# Side-chain swaps in a minibinder against a Parabacteroides protein

The target is a BT-3987-like N-terminal domain-containing protein from Parabacteroides, possibly represented here by a single domain.

Target sequence: MKHFIYTIFVCLFVLTGCDNEEPGYGYKDPVVYFSRAGILETKITGSEIPVSVYCSGNPDRGSVTASAAVERSLYDSFTGKSEYQLVPEGFYTASSWTVDIPKKEQIGIFNIPIQASVLGKGKYVLPLKLTDSSPFELLKDKDILYLTFVIE

Starting minibinder, 80 residues: SENQEFFKKLVDEGDYFKSKDEIKKRVEKLKSEEEVEAFKQLFEQIIEPKLEQDEKNPEYAKEFLNFVKQLIKKALKRFQ

Here is the predicted structure of the unmutated complex.
């Protein structure tokens, strides 16, 4: 919040905290991004891993479609590559998704089907990318998600 | 899964405090450490990001997050 208060104790501004602007990144238009973008330590709990995609803004903005994919080339720029190895391709049985966020909803979820048995002991990463969204733009600072796994 | 749809609806409706009893019932029905971890994973993916961004009721959001985290911690302990 860029508002600035010089009153003795209490500042009364019409726009404090009730601004229609979305909380993320100073943009007024809705943007689409991974809810947990960045590096996310992930425990394998079954045959699927759920991933959440968020669209900012008033839910009445209408429906949103996003595309997500495994992007193995992101491993080259992953800051943890000295510690984590890229998952083998046999670990996942699908590598791209269309994610729908219906009107009046804020989150879409896609599920990554996995085969945990292909991982031996070690540390692994599965890089994900949001590749497209419509009608609102991707937030480029939050369009990459590295899922990390520690297999004991 | 039915817990995935439950959490999605909860985010969309925003009735977090009315859902405490239902969340407790769902956690109590979990039958293995794997089921508890899956429930935890869905909560972390779906609910936590929305509540961390809640500008209207930040203290109530923190209280709800702590309530659920404690339920999950207790449930994990049952299987250890």
């Amino acid at each position: 919040m860029k508002h600035f208060i010089y009153t003795i104790f209490v500042c009364l501004f019409v726009l404090t905290g009730c601004d229609n602007e979305e909380p993320g990144y100073g943009y007024k238009d809705p943007v689409v991004y991974f809810s947990r973008a960045g590096i996310l330590e992930t425990k394998i709990t079954g045959s699927e891993i759920p991933v959440s995609v968020y669209c900012s803004g008033n839910p009445d903005r209408g429906s949103v479609t996003a595309s997500a994919a495994v992007e193995r080339s992101l491993y080259d720029s992953f800051t943890g590559k000295s510690e984590y190895q890229l998952v083998p391709e046999g670990f996942y049985t699908a590598s791209s998704w269309t994610v729908d966020i219906p009107k009046k909803e804020q989150i879409g979820i896609f599920n990554i089907p996995i085969q945990a048995s292909v991982l031996g002991k070690g540390k692994y990463v599965l890089p994900l990318k949001l590749t497209d969204s419509s009608p609102f733009e991707l937030l480029k600072d939050k369009d990459i998600l590295y899922l990390t796994f520690v297999i004991e | 899964s039915e817990n995935q749809e439950f959490f999605k609806k909860l985010v969309d409706e925003g009735d977090y405090f009315k859902s405490k009893d239902e969340i407790k019932k769902r956690v109590e029905k979990l039958k293995s450490e794997e089921e508890v971890e899956a429930f935890k994973q869905l909560f972390e993916q779906i609910i936590e990001p929305k509540l961390e961004q809640d500008e209207k009721n930040p203290e109530y959001a923190k209280e709800f997050l702590n309530f659920v985290k404690q339920l999950i911690k207790k449930a994990l302990k049952r299987f250890q």

The site on the target combines strand residues, including P50, S52, Y54, I107 and I109, with loop residues such as R36, K43, E105 and Q106. The binder meets it with helices 1 and 3. None of these binders has been made or tested; all structures and binding effects are predictions.

Each variant is built on the incumbent, the best design so far. Residues belong to the binder unless marked as the target's.

## Q to M at position 53

Q53, in helix 3, grazes target Y33 and Y54. Does swapping it for M compromise predicted binding relative to the starting design?

No, it is an improvement, and this variant becomes the incumbent. The pose shifts, and M53 only brushes target Y33. A nonpolar side chain may suit these aromatic surroundings, though such faint contact explains little.

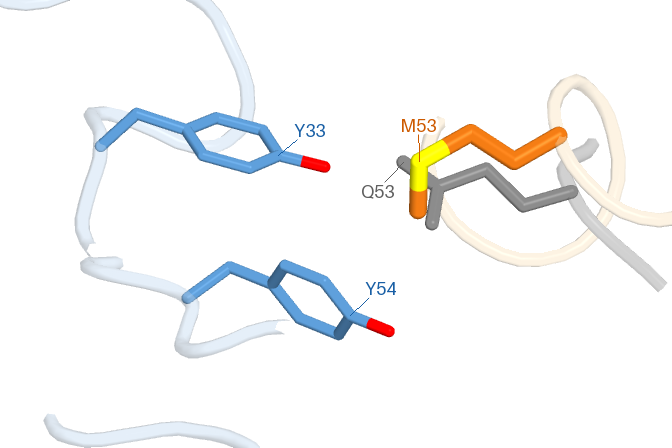
Q to M at position 53, with the old side chain gray, the new one orange, and target Y33 and Y54 blue. Each close-up shows one of several predicted models, with close polar atoms joined by dashes; the text counts only contacts that most of the models share.

## F to L at position 7

F7, in helix 1, has no lasting contact with the target. In which direction does L push modelled binding?

Downward, so F7 stays. L7 is also off the interface, but V11 loses its contacts with target Q106, even as Q45 gains hydrogen bonds to target S52. The aromatic ring may help position helix 1.

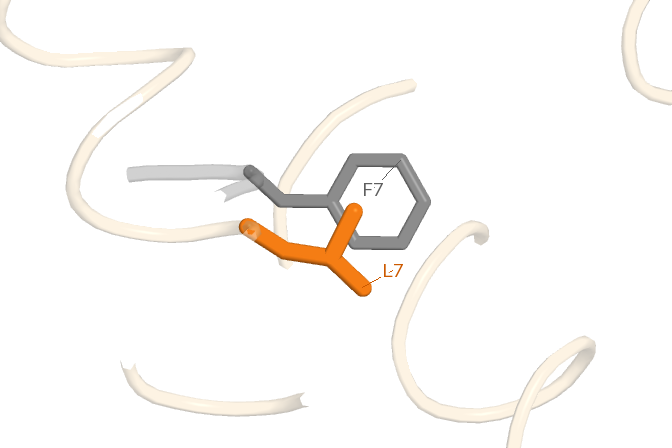
F to L at position 7, with no target residue near enough to draw.

## I to R at position 46 and K to T at position 50

In helix 3, I46 rests against target I109, and K50 hydrogen-bonds to target Q106. Which way should R46 and T50 together shift predicted affinity?

Sharply downward, and the incumbent stands. No reliable bound arrangement emerges. Putting a charge against a hydrophobic surface is a plausible cause, but the swaps cannot be judged separately.

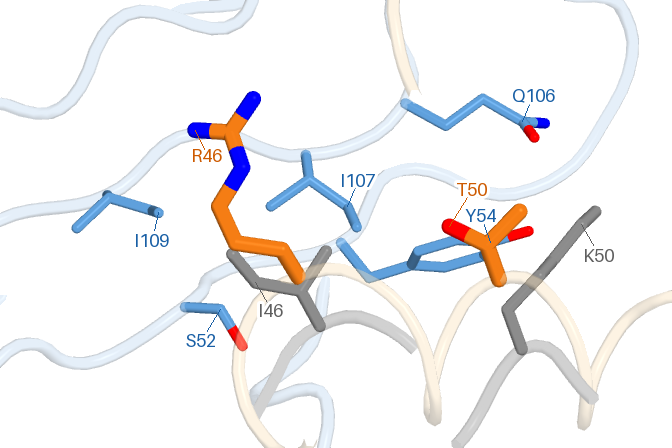
I to R at position 46 and K to T at position 50, near target Y54, Q106, I107 and I109.

## N to Q at position 3

N3, in helix 1, makes no regular contact with the target. How does predicted affinity change with the longer Q?

It rises, and Q3 is carried forward. Q3 stays off the interface, but the binder resettles: Q4 hydrogen-bonds to target N111, Q45 meets target R36, and Q41 trades target K43 and P50 for target T42. E37 loses its salt bridge to target K43. The benefit appears indirect.

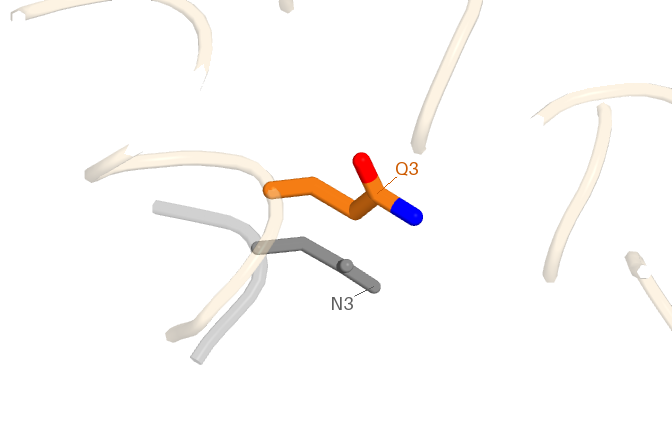
N to Q at position 3, with no target residue within drawing range.

## Q to T at position 4

Q4, in helix 1, lies against target I109 and hydrogen-bonds to target N111. Does T give better predicted affinity than the incumbent has?

No, far poorer, so Q4 remains. In a shifted pose, T4 scarcely reaches target I109, and K8 slips off target I107. The short, branched threonine probably lacks the reach to pack and hydrogen-bond as glutamine does.

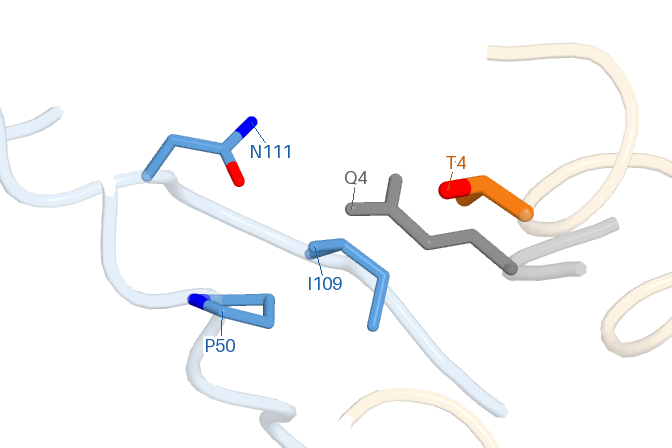
Q to T at position 4, beside target P50, I109 and N111.

## K to R at position 8 and E to Y at position 52

K8, in helix 1, forms a salt bridge with target E105 and lies across target I107 and I109. E52, in helix 3, has no consistent target partner. Do R8 and Y52 compromise computed binding?

Yes, severely, and neither is kept. The binder cannot be placed with confidence, so no contacts explain the loss. Arginine preserves the charge, which suggests that its shape, the new tyrosine or both are responsible.

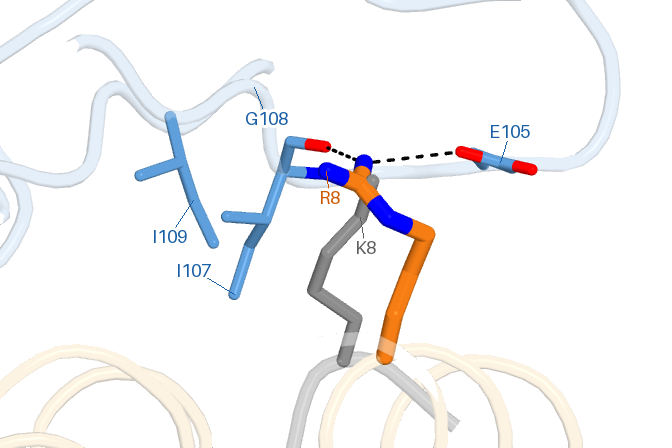
K to R at position 8, beside target E105, I107, G108 and I109.

## Q to D at position 45

Q45, in helix 3, nestles among target R36, L40 and S52 and hydrogen-bonds to the backbone of target P50 and S52. In which direction does D push predicted binding?

Steeply downward, so Q45 stays. The variant finds no dependable pose. Aspartate is shorter and lacks the amide that donates hydrogen bonds to backbone carbonyls, which likely outweighs any attraction to target R36.

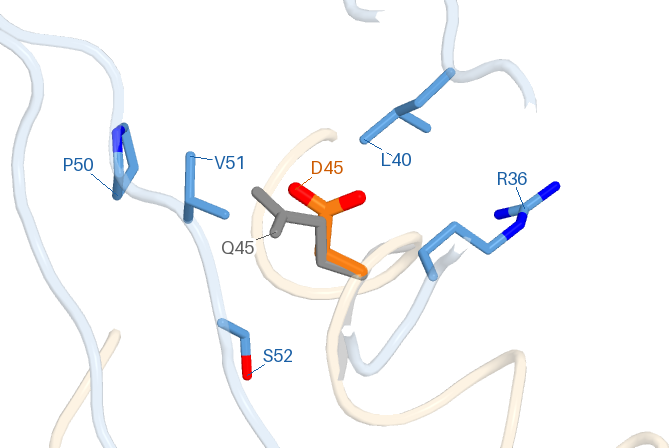
Q to D at position 45, overlaid on the earlier pose with target R36, L40, P50, V51 and S52.

## E to G at position 34 and E to D at position 37

In helix 3, E34 skims target T45, and E37 leans on target K43. Which way is affinity expected to move with G34 and D37?

Far downward, and both glutamates remain. The modelled placement becomes uncertain. Glycine may loosen the helix and aspartate may fall short of target K43, but neither effect is isolated.

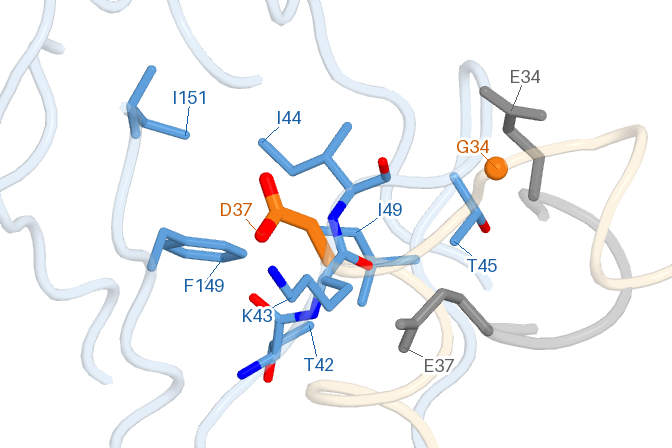
E to G at position 34 and E to D at position 37, overlaid on the earlier pose near target T42, K43 and T45.

## K to N at position 8 and E to P at position 34

K8 spans target E105, I107 and I109, while E34 lightly touches target T45. What happens to predicted affinity with N8 and P34?

It falls heavily, leaving the incumbent in place. No trustworthy complex results. Asparagine lacks lysine's long carbon chain, and proline can distort a helix, so either could be the cause.

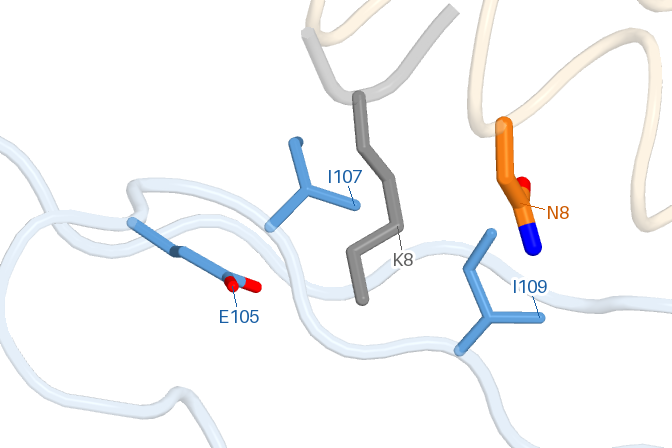
K to N at position 8, overlaid on the earlier pose with target E105, I107 and I109.

## K to R at position 8

K8 pairs with target E105 and covers target I107 and I109. Does R alone give better computed affinity than the incumbent has?

No, much poorer, and K8 is retained. R8 keeps the salt bridge but loses the packing against both isoleucines. Lysine's value therefore seems to lie more in its hydrocarbon stem than in its charge. This swap could by itself account for the earlier loss alongside Y52.

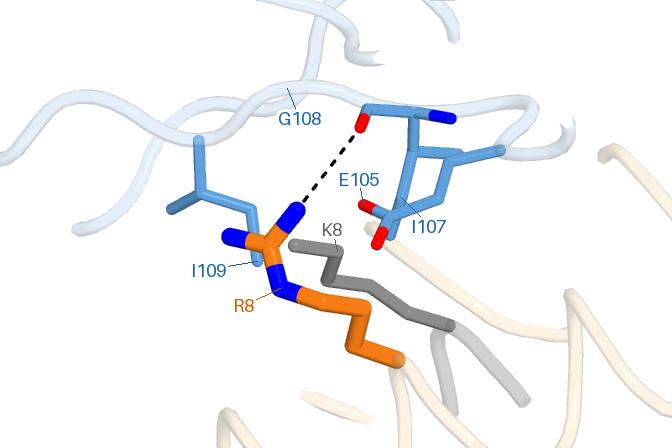
K to R at position 8, with target E105, I107, G108 and I109.

## D to N at position 12 and K to L at position 50

D12, in helix 1, hydrogen-bonds to the backbone of target Q106 and presses against the like-charged target E105. K50 now touches and hydrogen-bonds to target Y54. Do N12 and L50 compromise predicted binding?

No, they improve it, and both join the incumbent. N12 keeps aspartate's contacts without the charge, and L50 rests on target Y54. As the pose shifts, E52 gains a salt bridge to target R36, and K8 loses its own to target E105. Reduced repulsion and nonpolar contact with the ring may both help, though their shares are unknown.

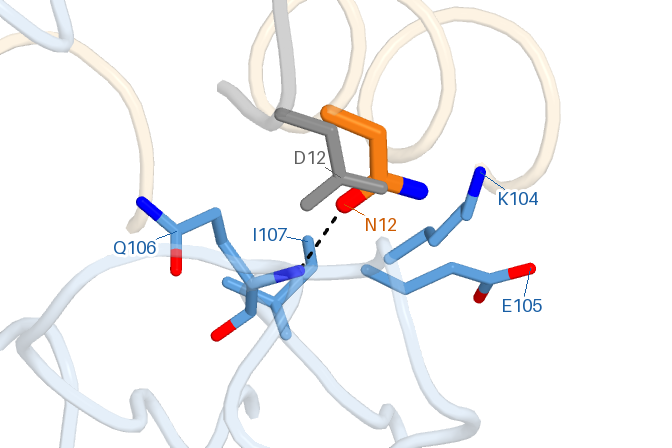
D to N at position 12, with the earlier binder overlaid on the new pose near target K104, E105, Q106 and I107.

## I to T at position 46 and E to W at position 48

In helix 3, I46 now sits against target S52 and I107, and E48 forms a salt bridge with target R36. In which direction do T46 and W48 push modelled binding?

Strongly downward, so both are discarded. T46 retains only target I107, W48 hardly meets target R36, and Q45 loses its packing with target R36 and L40. The smaller nonpolar surface and the missing charge pair may each contribute.

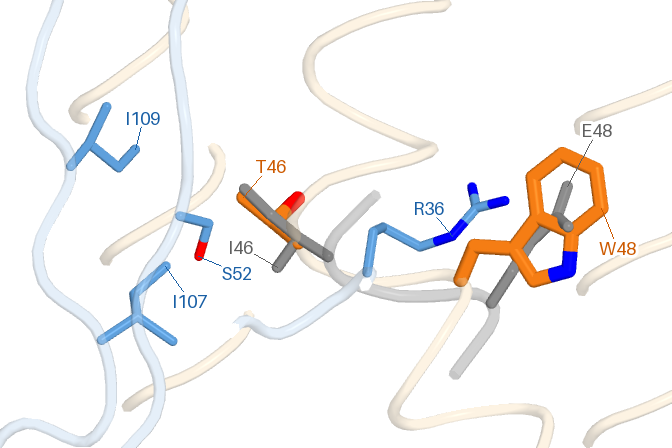
I to T at position 46 and E to W at position 48, near target R36, S52, I107 and I109.

## L to P at position 50

L50 lies against target Y54. Which way should P shift predicted affinity?

Downward, and L50 stays. The proline has no stable target contact, the pose moves, and V11 leaves target I107. Lost packing and strain in helix 3 are likely reasons. The salt bridge from K8 to target E105 returns but does not make up the difference.

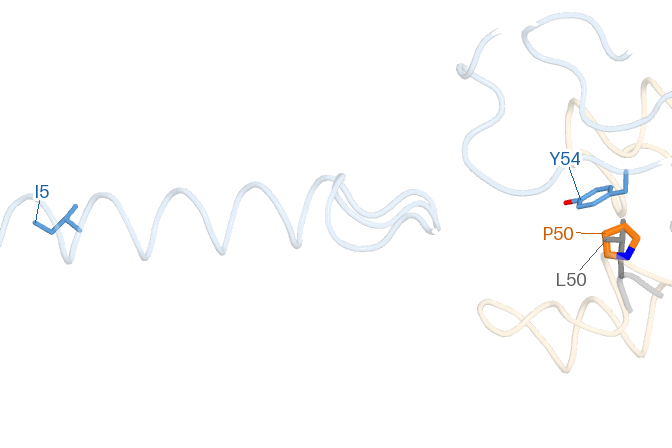
L to P at position 50, with target I5 and Y54.

## K to M at position 8 and M to R at position 53

K8 lies over target I107 and I109, while M53 brushes target Y33 and K142. How does predicted affinity respond to M8 and R53?

It falls, and the incumbent is unchanged. R53 hydrogen-bonds to target Y33 and the backbone of target S35, and packs against target Y54. However, M8 only skims target E105, I107 and I109 in the shifted pose, and V11 and N12 lose contacts with target Q106. The losses along helix 1 may outweigh the new bonds, although neither swap is tried alone.

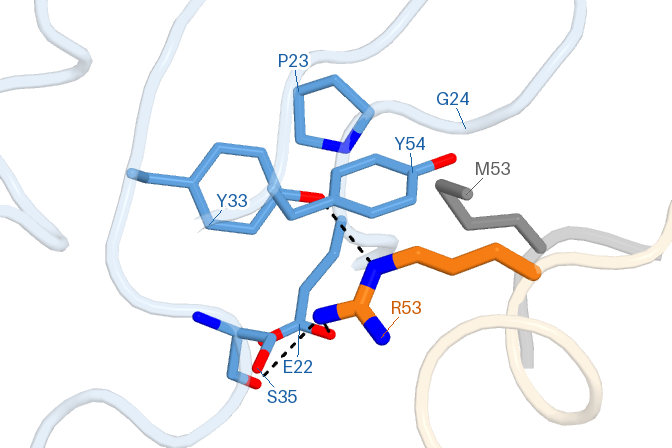
M to R at position 53, with the earlier binder overlaid on the new pose near target Y33, S35 and Y54.

## L to I at position 10

L10, in helix 1, has no persistent target contact. Does its isomer I give better predicted affinity than the incumbent has?

No, far poorer, so L10 remains. I10 is also off the interface, yet the pose changes, parting I46 from target I107 and breaking the salt bridge from E48 to target R36. Branching nearer the backbone may disturb the binder's internal packing.

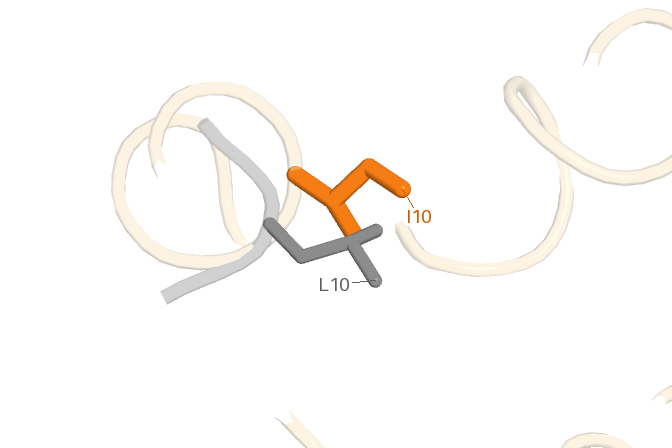
L to I at position 10, with no target residue close enough to show.

## I to M at position 46

I46 packs against target S52 and I107. Does M compromise computed binding?

Yes, it does, and I46 is kept. In a shifted pose, M46 touches target I107 and I109, and its backbone hydrogen-bonds to target Y54. These contacts do not explain the decline; perhaps the compact isoleucine fits better than a flexible chain.

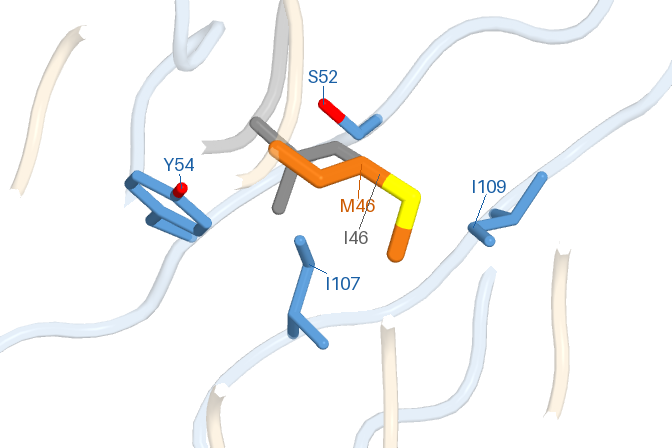
I to M at position 46, with target S52, Y54, I107 and I109.

## What the target wants from a binder

The best design overall carries N to Q at position 3, D to N at position 12, K to L at position 50 and Q to M at position 53. It is predicted to bind far better than the starting design.

Final sequence: SEQQEFFKKLVNEGDYFKSKDEIKKRVEKLKSEEEVEAFKQLFEQIIEPLLEMDEKNPEYAKEFLNFVKQLIKKALKRFQ

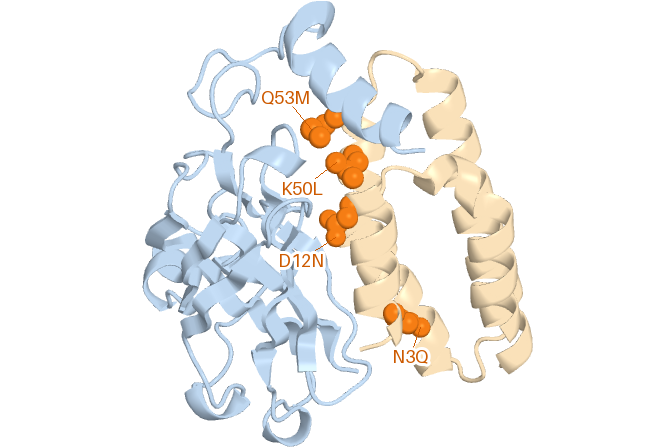
The whole final complex, with the target pale blue, the binder pale orange, and side chains that differ from the start as orange spheres.

On helix 1, the predictions favor long side chains with polar tips over the target's hydrophobic strand: Q4 at target I109 and N111, and K8 across target I107 and I109. V11 adds nonpolar packing. A neutral amide at position 12 beside target E105 is favored jointly with leucine at position 50 against target Y54.

On helix 3, they favor the amide of Q45 for bonding to the target's backbone, the branched, nonpolar I46 against target I107, and methionine over glutamine at position 53. Glutamates meet the basic loops, with E37 at target K43, and E48 and E52 at target R36.

The predictions argue against shortening Q4 or Q45, replacing K8 or I46, and putting proline, or possibly glycine, into helix 3. They also favor Q3, F7 and L10 away from the interface, where even conservative swaps can alter the modelled contacts.